Recognition of the manganese transport regulator by a designed antibody

The starting design is an antibody Fv that sits across helices and neighbouring loops of its target, the manganese transport regulator.

Target sequence: MRTLRSKTVAVSATKEDYVRAIYLLQNSPKGATVTDIALRLGLRKSTVSERIKELVKDGLVTADPYADISLTKEGVFLGEKMTYKHRIIEVFLNDVLKVPKNKIHEEAERLEHAVSDDVIKRLAKFLEHPTSDPHGSDIPKIKKWN

Starting design: VH: QVQLQESGPGLVKPSETLSLTCTVSGFPIGRYEWHWVRQAPGKGLEWLGVINIFRKTNYNTPFTSRLTISVDTSKNQFSLKLSSVTAADTAVYYCARSLTGPLSHWGQGTLVTVSS VL: EIVLTQSPDFQSVTPKEKVTITCRASQSVVKRLHWYQQKPDQSPKLLIKHASTLQSGIPSRFSGSGSGTDFTLTINSLEAEDAATYYCQQSDDLPYTFGQGTKLEIK

Here is the predicted structure of the unmutated complex.
């Protein structure tokens, strides 16, 4: 279980949020740019730039001053796993708990950081291994969890 | 083997209440959503209503004033009551289970005839 | 309420042929569209869930596709036991609704 700080009620960007944002944006026509990451996360570009430097040091991201931001192999694994967790949680919230579609994204973002890999695998089994989320997006297949 | 089984009278007089029970075996009734679906002879499937894990019910619009779905967790059963029946309510009645939308498990169905 | 319209209502088919049945929703159901097979005097049986996911125990000759408002059930090589009525059902909004059914018969 990840440690939660008492002041994280409004979802602040975490390293996992950044990695997932880059993971999702790298499949767009423009790729992952500081501007698009900032828009997606609701942050200033200067804040995003500082965090990207930390993610490079952590081995999750590669970045060049004039190139798109991309994920390392480790970053891709983390981004894929976080997307899986997010979308599995959305299925549970909407289909089982009846949380409205327009609220499930925000709630899933809060829960995905706290939920262990084991719990997500058990939840996916309970849900009978859904392949799409309530918005119609594909749930990635995780071949190797370790 | 069948894990859902409908039971109740096969013949009901007009203006009376149709009452059916679905007995669930092999799984706790409180972990799933429970539906009633009917099919008039030679016709298609008609969804009647559901009771969810929070014990809230949702009924198809034509039935909101006549239909009651309830659960008895101690017997692992859920039931249907349809009041003020007419010949138009003659159908095979199915109970079914869902979790994420599809009706994955069905009872065998029971024919209810509404006739004097 | 979301209306599901199937096409065709009826089809007479030769074994080993490919069969296509369509379901059109009056509004988007994203991928919350499910397919059932019902043989005479039997309960419906779930074939395909969430547009394209094959239910456990269903032969691989059955497949589903579509998203939004237009959905297709395909039987790639029809077998005699596939003679049945097929229904689509949506679970995107209450009340849940079924299509009117498509009856397949063997020539």
């Amino acid at each position: 279980m990840r440690t939660l700080r008492s002041k994280t009620v409004a979802v602040s960007a975490t390293k996992e949020d950044y990695v997932r944002a880059i993971y999702l944006l790298q499949n767009s026509p423009k790729g992952a740019t500081v501007t698009d990451i900032a828009l997606r996360l609701g942050l200033r570009k200067s804040t995003v730039s500082e965090r990207i430097k930390e993610l490079v040091k952590d081995g999750l991201v590669t970045a060049d001053p004039y190139a798109d931001i991309s994920l390392t192999k480790e970053g891709v694994f983390l981004g894929e796993k976080m997307t899986y967790k997010h979308r599995i949680i959305e299925v549970f919230l909407n289909d089982v708990l009846k949380v409205p579609k327009n609220k499930i994204h925000e709630e899933a973002e809060r829960l995905e950081h706290a939920v262990s890999d084991d719990v997500i695998k058990r939840l996916a089994k309970f849900l009978e291994h859904p392949t799409s989320d309530p918005h119609g997006s594909d749930i990635p297949k995780i071949k190797k969890w370790n | 083997q069948v894990q859902l089984q409908e039971s109740g009278p096969g013949l009901v007089k007009p203006s009376e209440t149709l009452s059916l029970t679905c007995t669930v075996s092999g799984f706790p009734i409180g972990r799933y959503e429970w539906h009633w679906v009917r099919q008039a002879p030679g016709k298609g499937l008609e969804w009647l209503g559901v009771i969810n894990i929070f014990r809230k019910t949702n009924y198809n619009t034509p039935f909101t004033s006549r239909l009651t779905i309830s659960v008895d967790t101690s017997k692992n059963q859920f039931s249907l009551k349809l009041s003020s029946v007419t010949a138009a309510d003659t159908a095979v009645y199915y109970c079914a289970r869902s979790l994420t939308g599809p009706l994955s498990h069905w009872g065998q169905g029971t024919l209810v005839t509404v006739s004097s | 309420e979301i209306v599901l319209t199937q096409s065709p209502d009826f089809q007479s088919v030769t074994p080993k042929e490919k069969v296509t049945i369509t379901c059109r929703a009056s509004q988007s159901v994203v991928k919350r569209l499910h397919w059932y097979q019902q043989k005479p005097d039997q309960s419906p049986k779930l074939l395909i869930k969430h547009a394209s996911t094959l239910q456990s125990g269903i032969p691989s000759r059955f497949s589903g596709s579509g998203s939004g408002t237009d959905f297709t059930l395909t039987i790639n090589s029809l077998e005699a036991e596939d003679a049945a009525t097929y229904y689509c059902q949506q679970s995107d909004d209450l009340p849940y609704t079924f299509g009117q059914g498509t009856k397949l018969e063997i020539k």

All structures and effects here come from computer prediction, not measurement. Numbering runs sequentially along each chain rather than by an antibody scheme. Binder residues are marked heavy or light, and unmarked residues belong to the target.

Heavy Leu99 lies against a hydrophobic patch of Val96, Phe126 and Leu127. Heavy Phe54 covers Leu97, heavy Thr100 rests on Asp95, and heavy Glu33 forms a salt bridge with Lys98. Further salt bridges join light Lys31 to Asp138, light Arg32 to Asp95 and light Asp92 to Lys101. Light Val30 meets His135, and light Thr53 hydrogen-bonds to Thr131. Each step mutates the baseline, the best design so far, and is compared with it.

The first step changes light histidine 50, which grazes Ser132, to serine. In predicted binding, the variant is improved, and it becomes the baseline. The serine only brushes Thr131 and Ser132, but light Lys31 now packs against Ser132 and light Thr53 against Thr131. The smaller side chain probably lets its neighbours settle closer to this target loop.

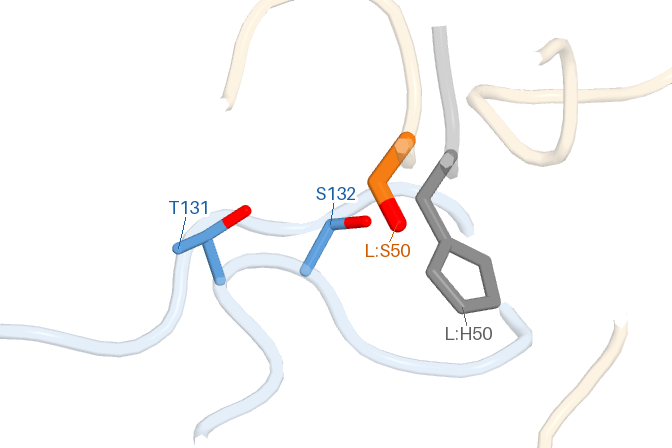
Light histidine 50 to serine beside Thr131 and Ser132, with the old side chain gray, the new one orange and target residues blue. Dashes in these pictures mark polar contacts in a single prediction; only those that persist from model to model count as bonds in the text.

The next step pairs heavy phenylalanine 54 to isoleucine with light aspartate 92 to glutamine. The old residues contact Leu97 and Lys101, respectively. The thing to know about this pair is that it greatly weakens the modelled interaction, so the baseline stays. Heavy Ile54 has no stable contact, and light Gln92 trades the salt bridge for a backbone hydrogen bond with Lys101, although heavy Arg31 gains packing on Phe126. The lost aromatic cover, the lost charge pair or both could be responsible.

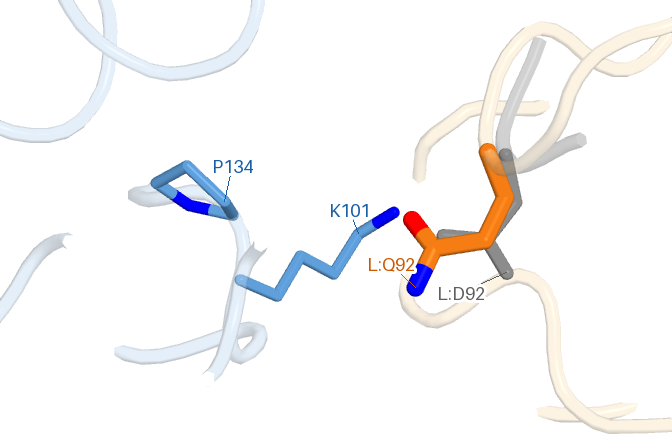
Light aspartate 92 to glutamine, with Lys101 and Pro134.

Light leucine 94, which has no lasting contact with the target, is then changed to tyrosine. According to the prediction, the binder holds the target about as well as before, and the mutation is not kept. The tyrosine just reaches Lys98, apparently too lightly to matter.

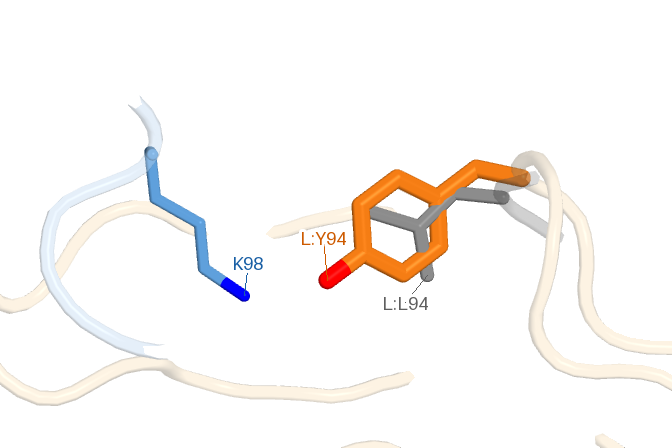
Light leucine 94 to tyrosine, with Lys98.

Three mutations follow together: heavy leucine 99 to valine, light valine 30 to alanine and light arginine 32 to serine. The leucine covers the hydrophobic patch, and light Val30 lies against His135 and Gly136. The arginine, besides pairing with Asp95, hydrogen-bonds to Asn94 and leans on Pro134, near the like charge of Lys101. Computed binding is impaired, and the variant is dropped. Heavy Val99 gives up Val96 for Glu128, light Ala30 only skims Pro134 and His135, and light Ser32 holds nothing steadily. Heavy Tyr32 gains Phe126 and heavy Thr100 gains Val91, but shortening three contacting side chains seems to cost more than this recovers.

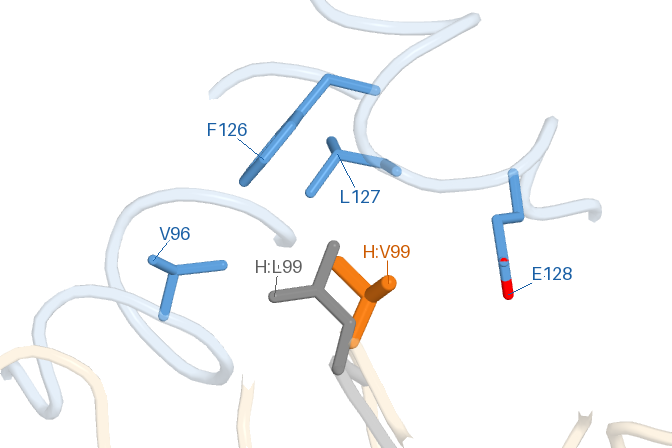
Heavy leucine 99 to valine, with Val96, Phe126, Leu127 and Glu128.

Light arginine 32 to threonine alters the partner of Asn94, Asp95 and Pro134 on its own. This mutation sharply weakens the predicted interaction and is discarded. Threonine keeps no steady contact, and the packing gained in the first step disappears. A short, neutral side chain presumably has neither the reach nor the charge to engage Asp95.

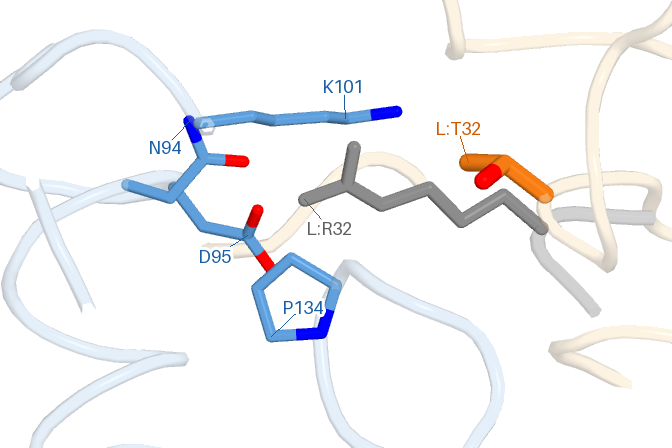
Light arginine 32 to threonine, with Asn94, Asp95, Lys101 and Pro134.

Light arginine 32 to tyrosine puts an aromatic ring at the same site. According to the prediction, this makes the binder far worse at holding the target, and the arginine stays. The complex cannot be modelled reliably, so no new contacts can be read. Taken with threonine, the result suggests that bulk cannot replace a flexible, positively charged hydrogen-bond donor.

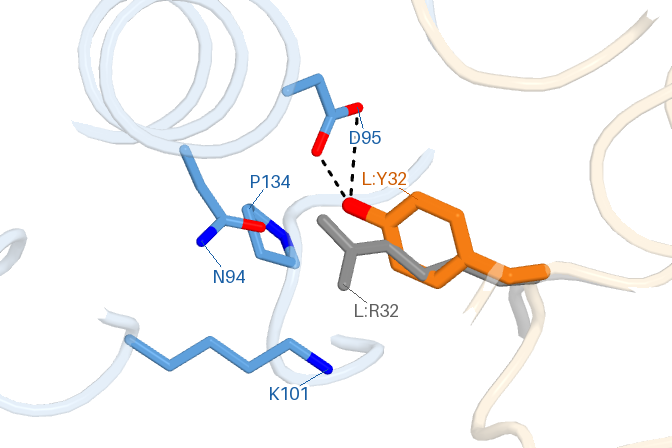
Light arginine 32 to tyrosine, with Asn94, Asp95, Lys101 and Pro134.

Next, light lysine 31 is changed to asparagine. The lysine runs along Ser132 and Gly136 and pairs with Asp138. Expected binding is severely impaired, and the baseline stands. The variant has no dependable placement on the target, plausibly because a shorter, uncharged amide cannot preserve the salt bridge.

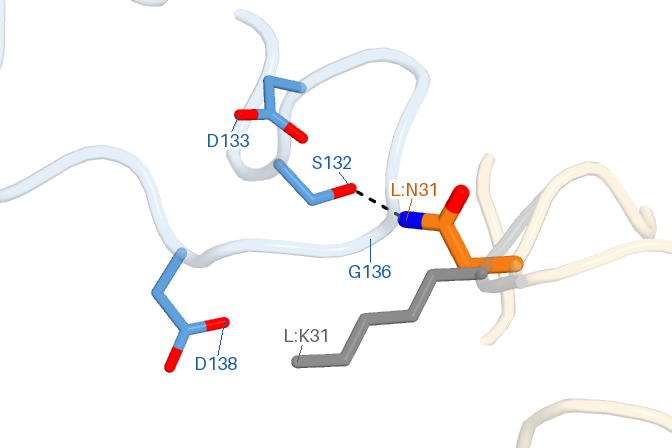
Light lysine 31 to asparagine, with Ser132, Asp133, Gly136 and Asp138.

Another step combines heavy leucine 99 to aspartate, light lysine 31 to glycine and light serine 50 to lysine. The old residues respectively cover the hydrophobic patch, pair with Asp138, and brush Thr131 and Ser132. The main point about this set is that it greatly weakens the computed interaction, and it is not retained. How the variant would sit is uncertain. Burying a carboxylate among nonpolar groups, removing a salt bridge and crowding the loop are all possible causes, and the step does not separate them.

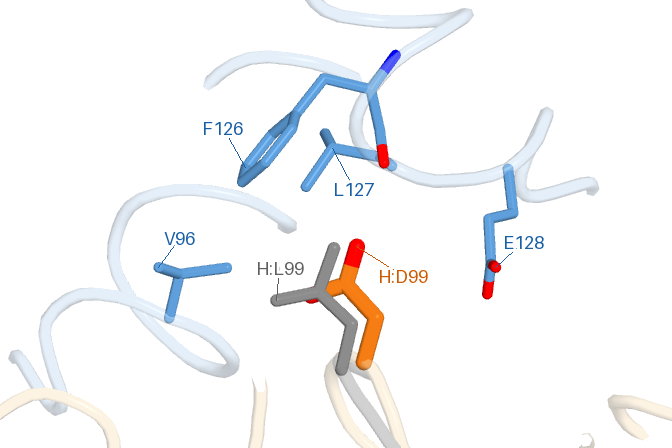
Heavy leucine 99 to aspartate, with the variant laid onto the earlier design's pose beside Val96, Phe126, Leu127 and Glu128.

Heavy arginine 31 to isoleucine comes with heavy isoleucine 53 to phenylalanine. The original residues make glancing contact with Phe126 and Val96, respectively. The prediction has the binder holding the target about equally well, so the baseline is unchanged. Heavy Ile31 still grazes Phe126, while heavy Phe53 finds no regular partner. Both positions appear peripheral in this baseline.

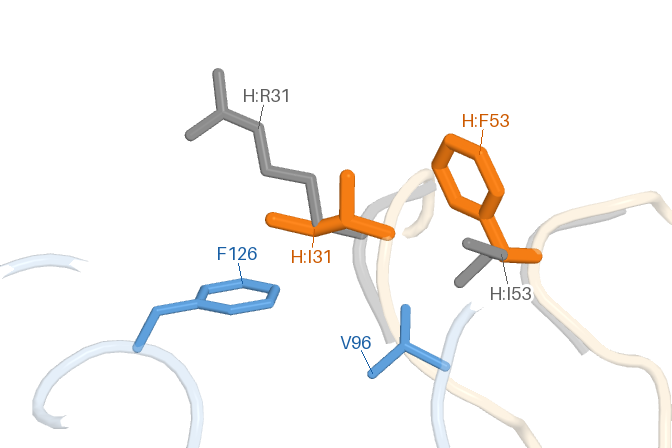
Heavy arginine 31 to isoleucine and heavy isoleucine 53 to phenylalanine, with Val96 and Phe126.

Light valine 30 to glycine is then joined by light serine 91 to aspartate. The valine contacts His135 and Gly136, whereas the serine has no steady target contact. In modelled binding, the variant is impaired, and it is set aside. Neither new residue engages the target, and light Arg32 loses Asn94 and Pro134 while moving away from Lys101. Heavy Thr100 picks up Val91. Glycine may loosen the loop that presents the arginine, or the new carboxylate may draw it aside.

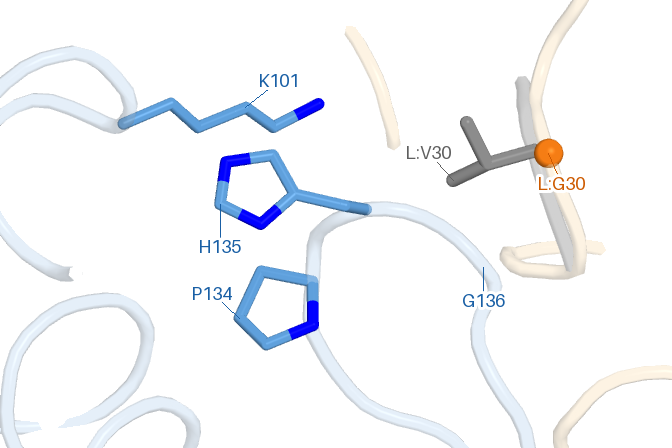
Light valine 30 to glycine, with Lys101, Pro134, His135 and Gly136.

The following step makes heavy threonine 100 to lysine and heavy serine 104 to arginine. The threonine rests on Asp95, and the serine lightly touches Glu128. What matters about this pair is that it greatly weakens the predicted interaction, so neither mutation is kept. No trustworthy arrangement emerges to explain the result. Despite the nearby acidic residues, there may be too little room for long, charged side chains.

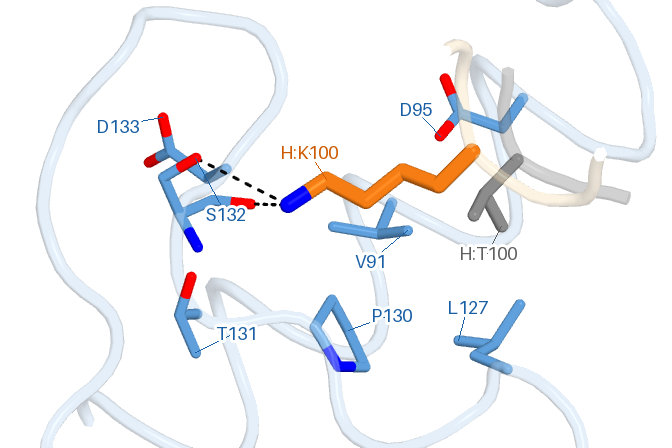
Heavy threonine 100 to lysine, with target residues including Val91, Asp95 and Leu127.

Heavy leucine 99 to tryptophan is next combined with light valine 30 to alanine, altering the residues that face the hydrophobic patch and the His135 and Gly136 loop. According to the prediction, the binder is better at holding the target, and it becomes the baseline. Heavy Trp99 covers the whole patch, extends to Glu128 and hydrogen-bonds to the Phe126 backbone, while light Ala30 retains His135. Heavy Arg31 now packs against Phe126 and hydrogen-bonds to its backbone, and heavy Tyr32 hydrogen-bonds to Glu128. In exchange, Glu128 loses a salt bridge with heavy Arg97 and a backbone hydrogen bond with light Lys49, and light Thr53 eases off Thr131. The indole, a broad nonpolar ring with a hydrogen-bond donor, suits this surface, but neither mutation is tested alone.

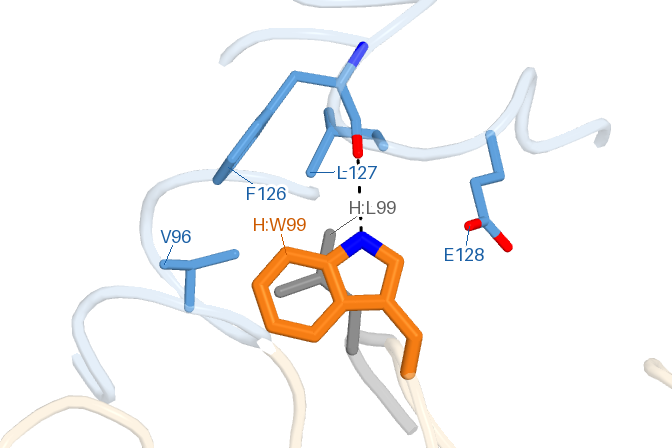
Heavy leucine 99 to tryptophan, with Val96, Phe126, Leu127 and Glu128.

A further step brings light threonine 53 to serine, light leucine 94 to tyrosine and light tyrosine 96 to tryptophan. The threonine now only grazes Thr131, and the other two lack stable target contacts. Computed binding is improved, and all three mutations enter the baseline. Light Ser53 hydrogen-bonds to Thr131, light Tyr94 brushes Lys98, and light Trp96 has no steady target partner. Heavy Thr100 gains packing and a backbone hydrogen bond with Leu127. Light Tyr94 made little difference alone, so the gain may come from the other mutations or from the combination subtly reseating the loops.

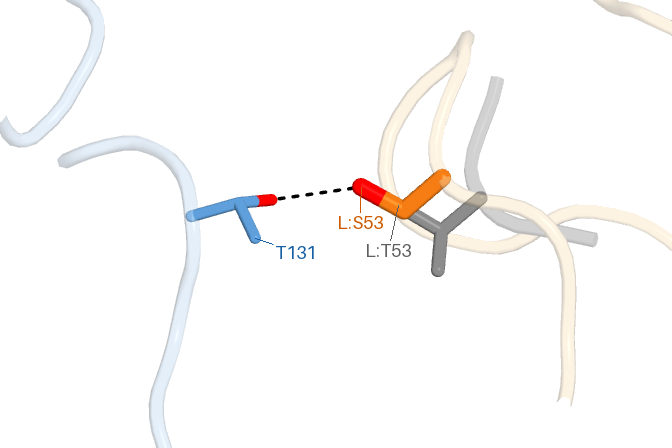
Light threonine 53 to serine, with Thr131.

Heavy glutamate 33 to alanine is paired with heavy asparagine 52 to threonine. Both old residues face Lys98, the glutamate in a salt bridge and the asparagine in faint contact. The pair greatly weakens the expected interaction, and the baseline is retained. The variant cannot be placed with confidence. Loss of the charge pair is a plausible cause, though the threonine may contribute.

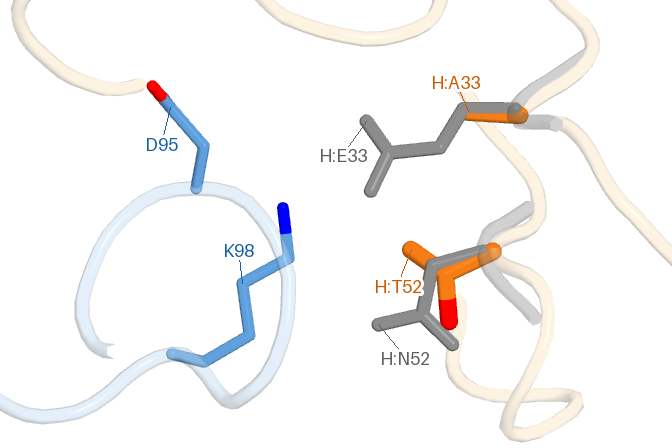
Heavy asparagine 52 to threonine and heavy glutamate 33 to alanine, with the variant laid onto the earlier design's pose beside Asp95 and Lys98.

The best design overall carries heavy Trp99 with light Ala30, Ser50, Ser53, Tyr94 and Trp96. Its interface is modelled with confidence, and its predicted binding is far better than that of the starting design.

Final design: VH: QVQLQESGPGLVKPSETLSLTCTVSGFPIGRYEWHWVRQAPGKGLEWLGVINIFRKTNYNTPFTSRLTISVDTSKNQFSLKLSSVTAADTAVYYCARSWTGPLSHWGQGTLVTVSS VL: EIVLTQSPDFQSVTPKEKVTITCRASQSVAKRLHWYQQKPDQSPKLLIKSASSLQSGIPSRFSGSGSGTDFTLTINSLEAEDAATYYCQQSDDYPWTFGQGTKLEIK

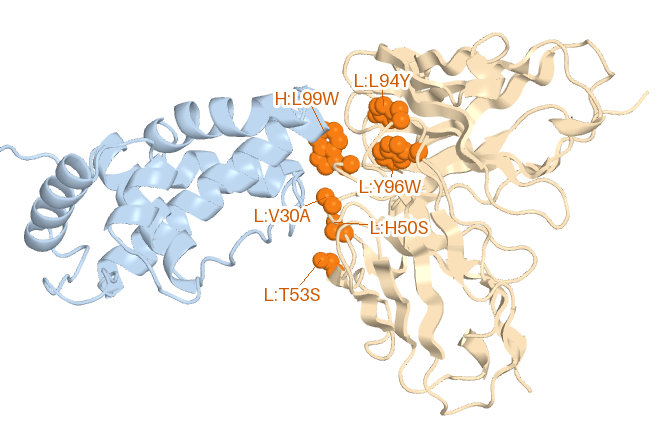
The whole final complex, with the target pale blue, the binder pale orange and side chains that differ from the start as orange spheres.

The predictions favor a binder that covers this target's hydrophobic patch and matches the charges around it. The clearest evidence, from single mutations, supports long, positive side chains: light Lys31 for Asp138 and light Arg32 for Asp95 and Asn94. It also supports a small residue at light 50, beside Thr131 and Ser132. Combined mutations point less directly to tryptophan at heavy 99 over Val96, Phe126 and Leu127, an aromatic ring at heavy 54 over Leu97, and carboxylates at heavy 33 and light 92 for Lys98 and Lys101. Compact hydroxyl side chains appear to suit heavy 100 and light 53. The predictions disfavor neutralizing the salt bridges to Asp95, Asp138, Lys98 and Lys101, and also the combinations that put charge at heavy 99 or 100, or glycine at light 30 with aspartate at light 91.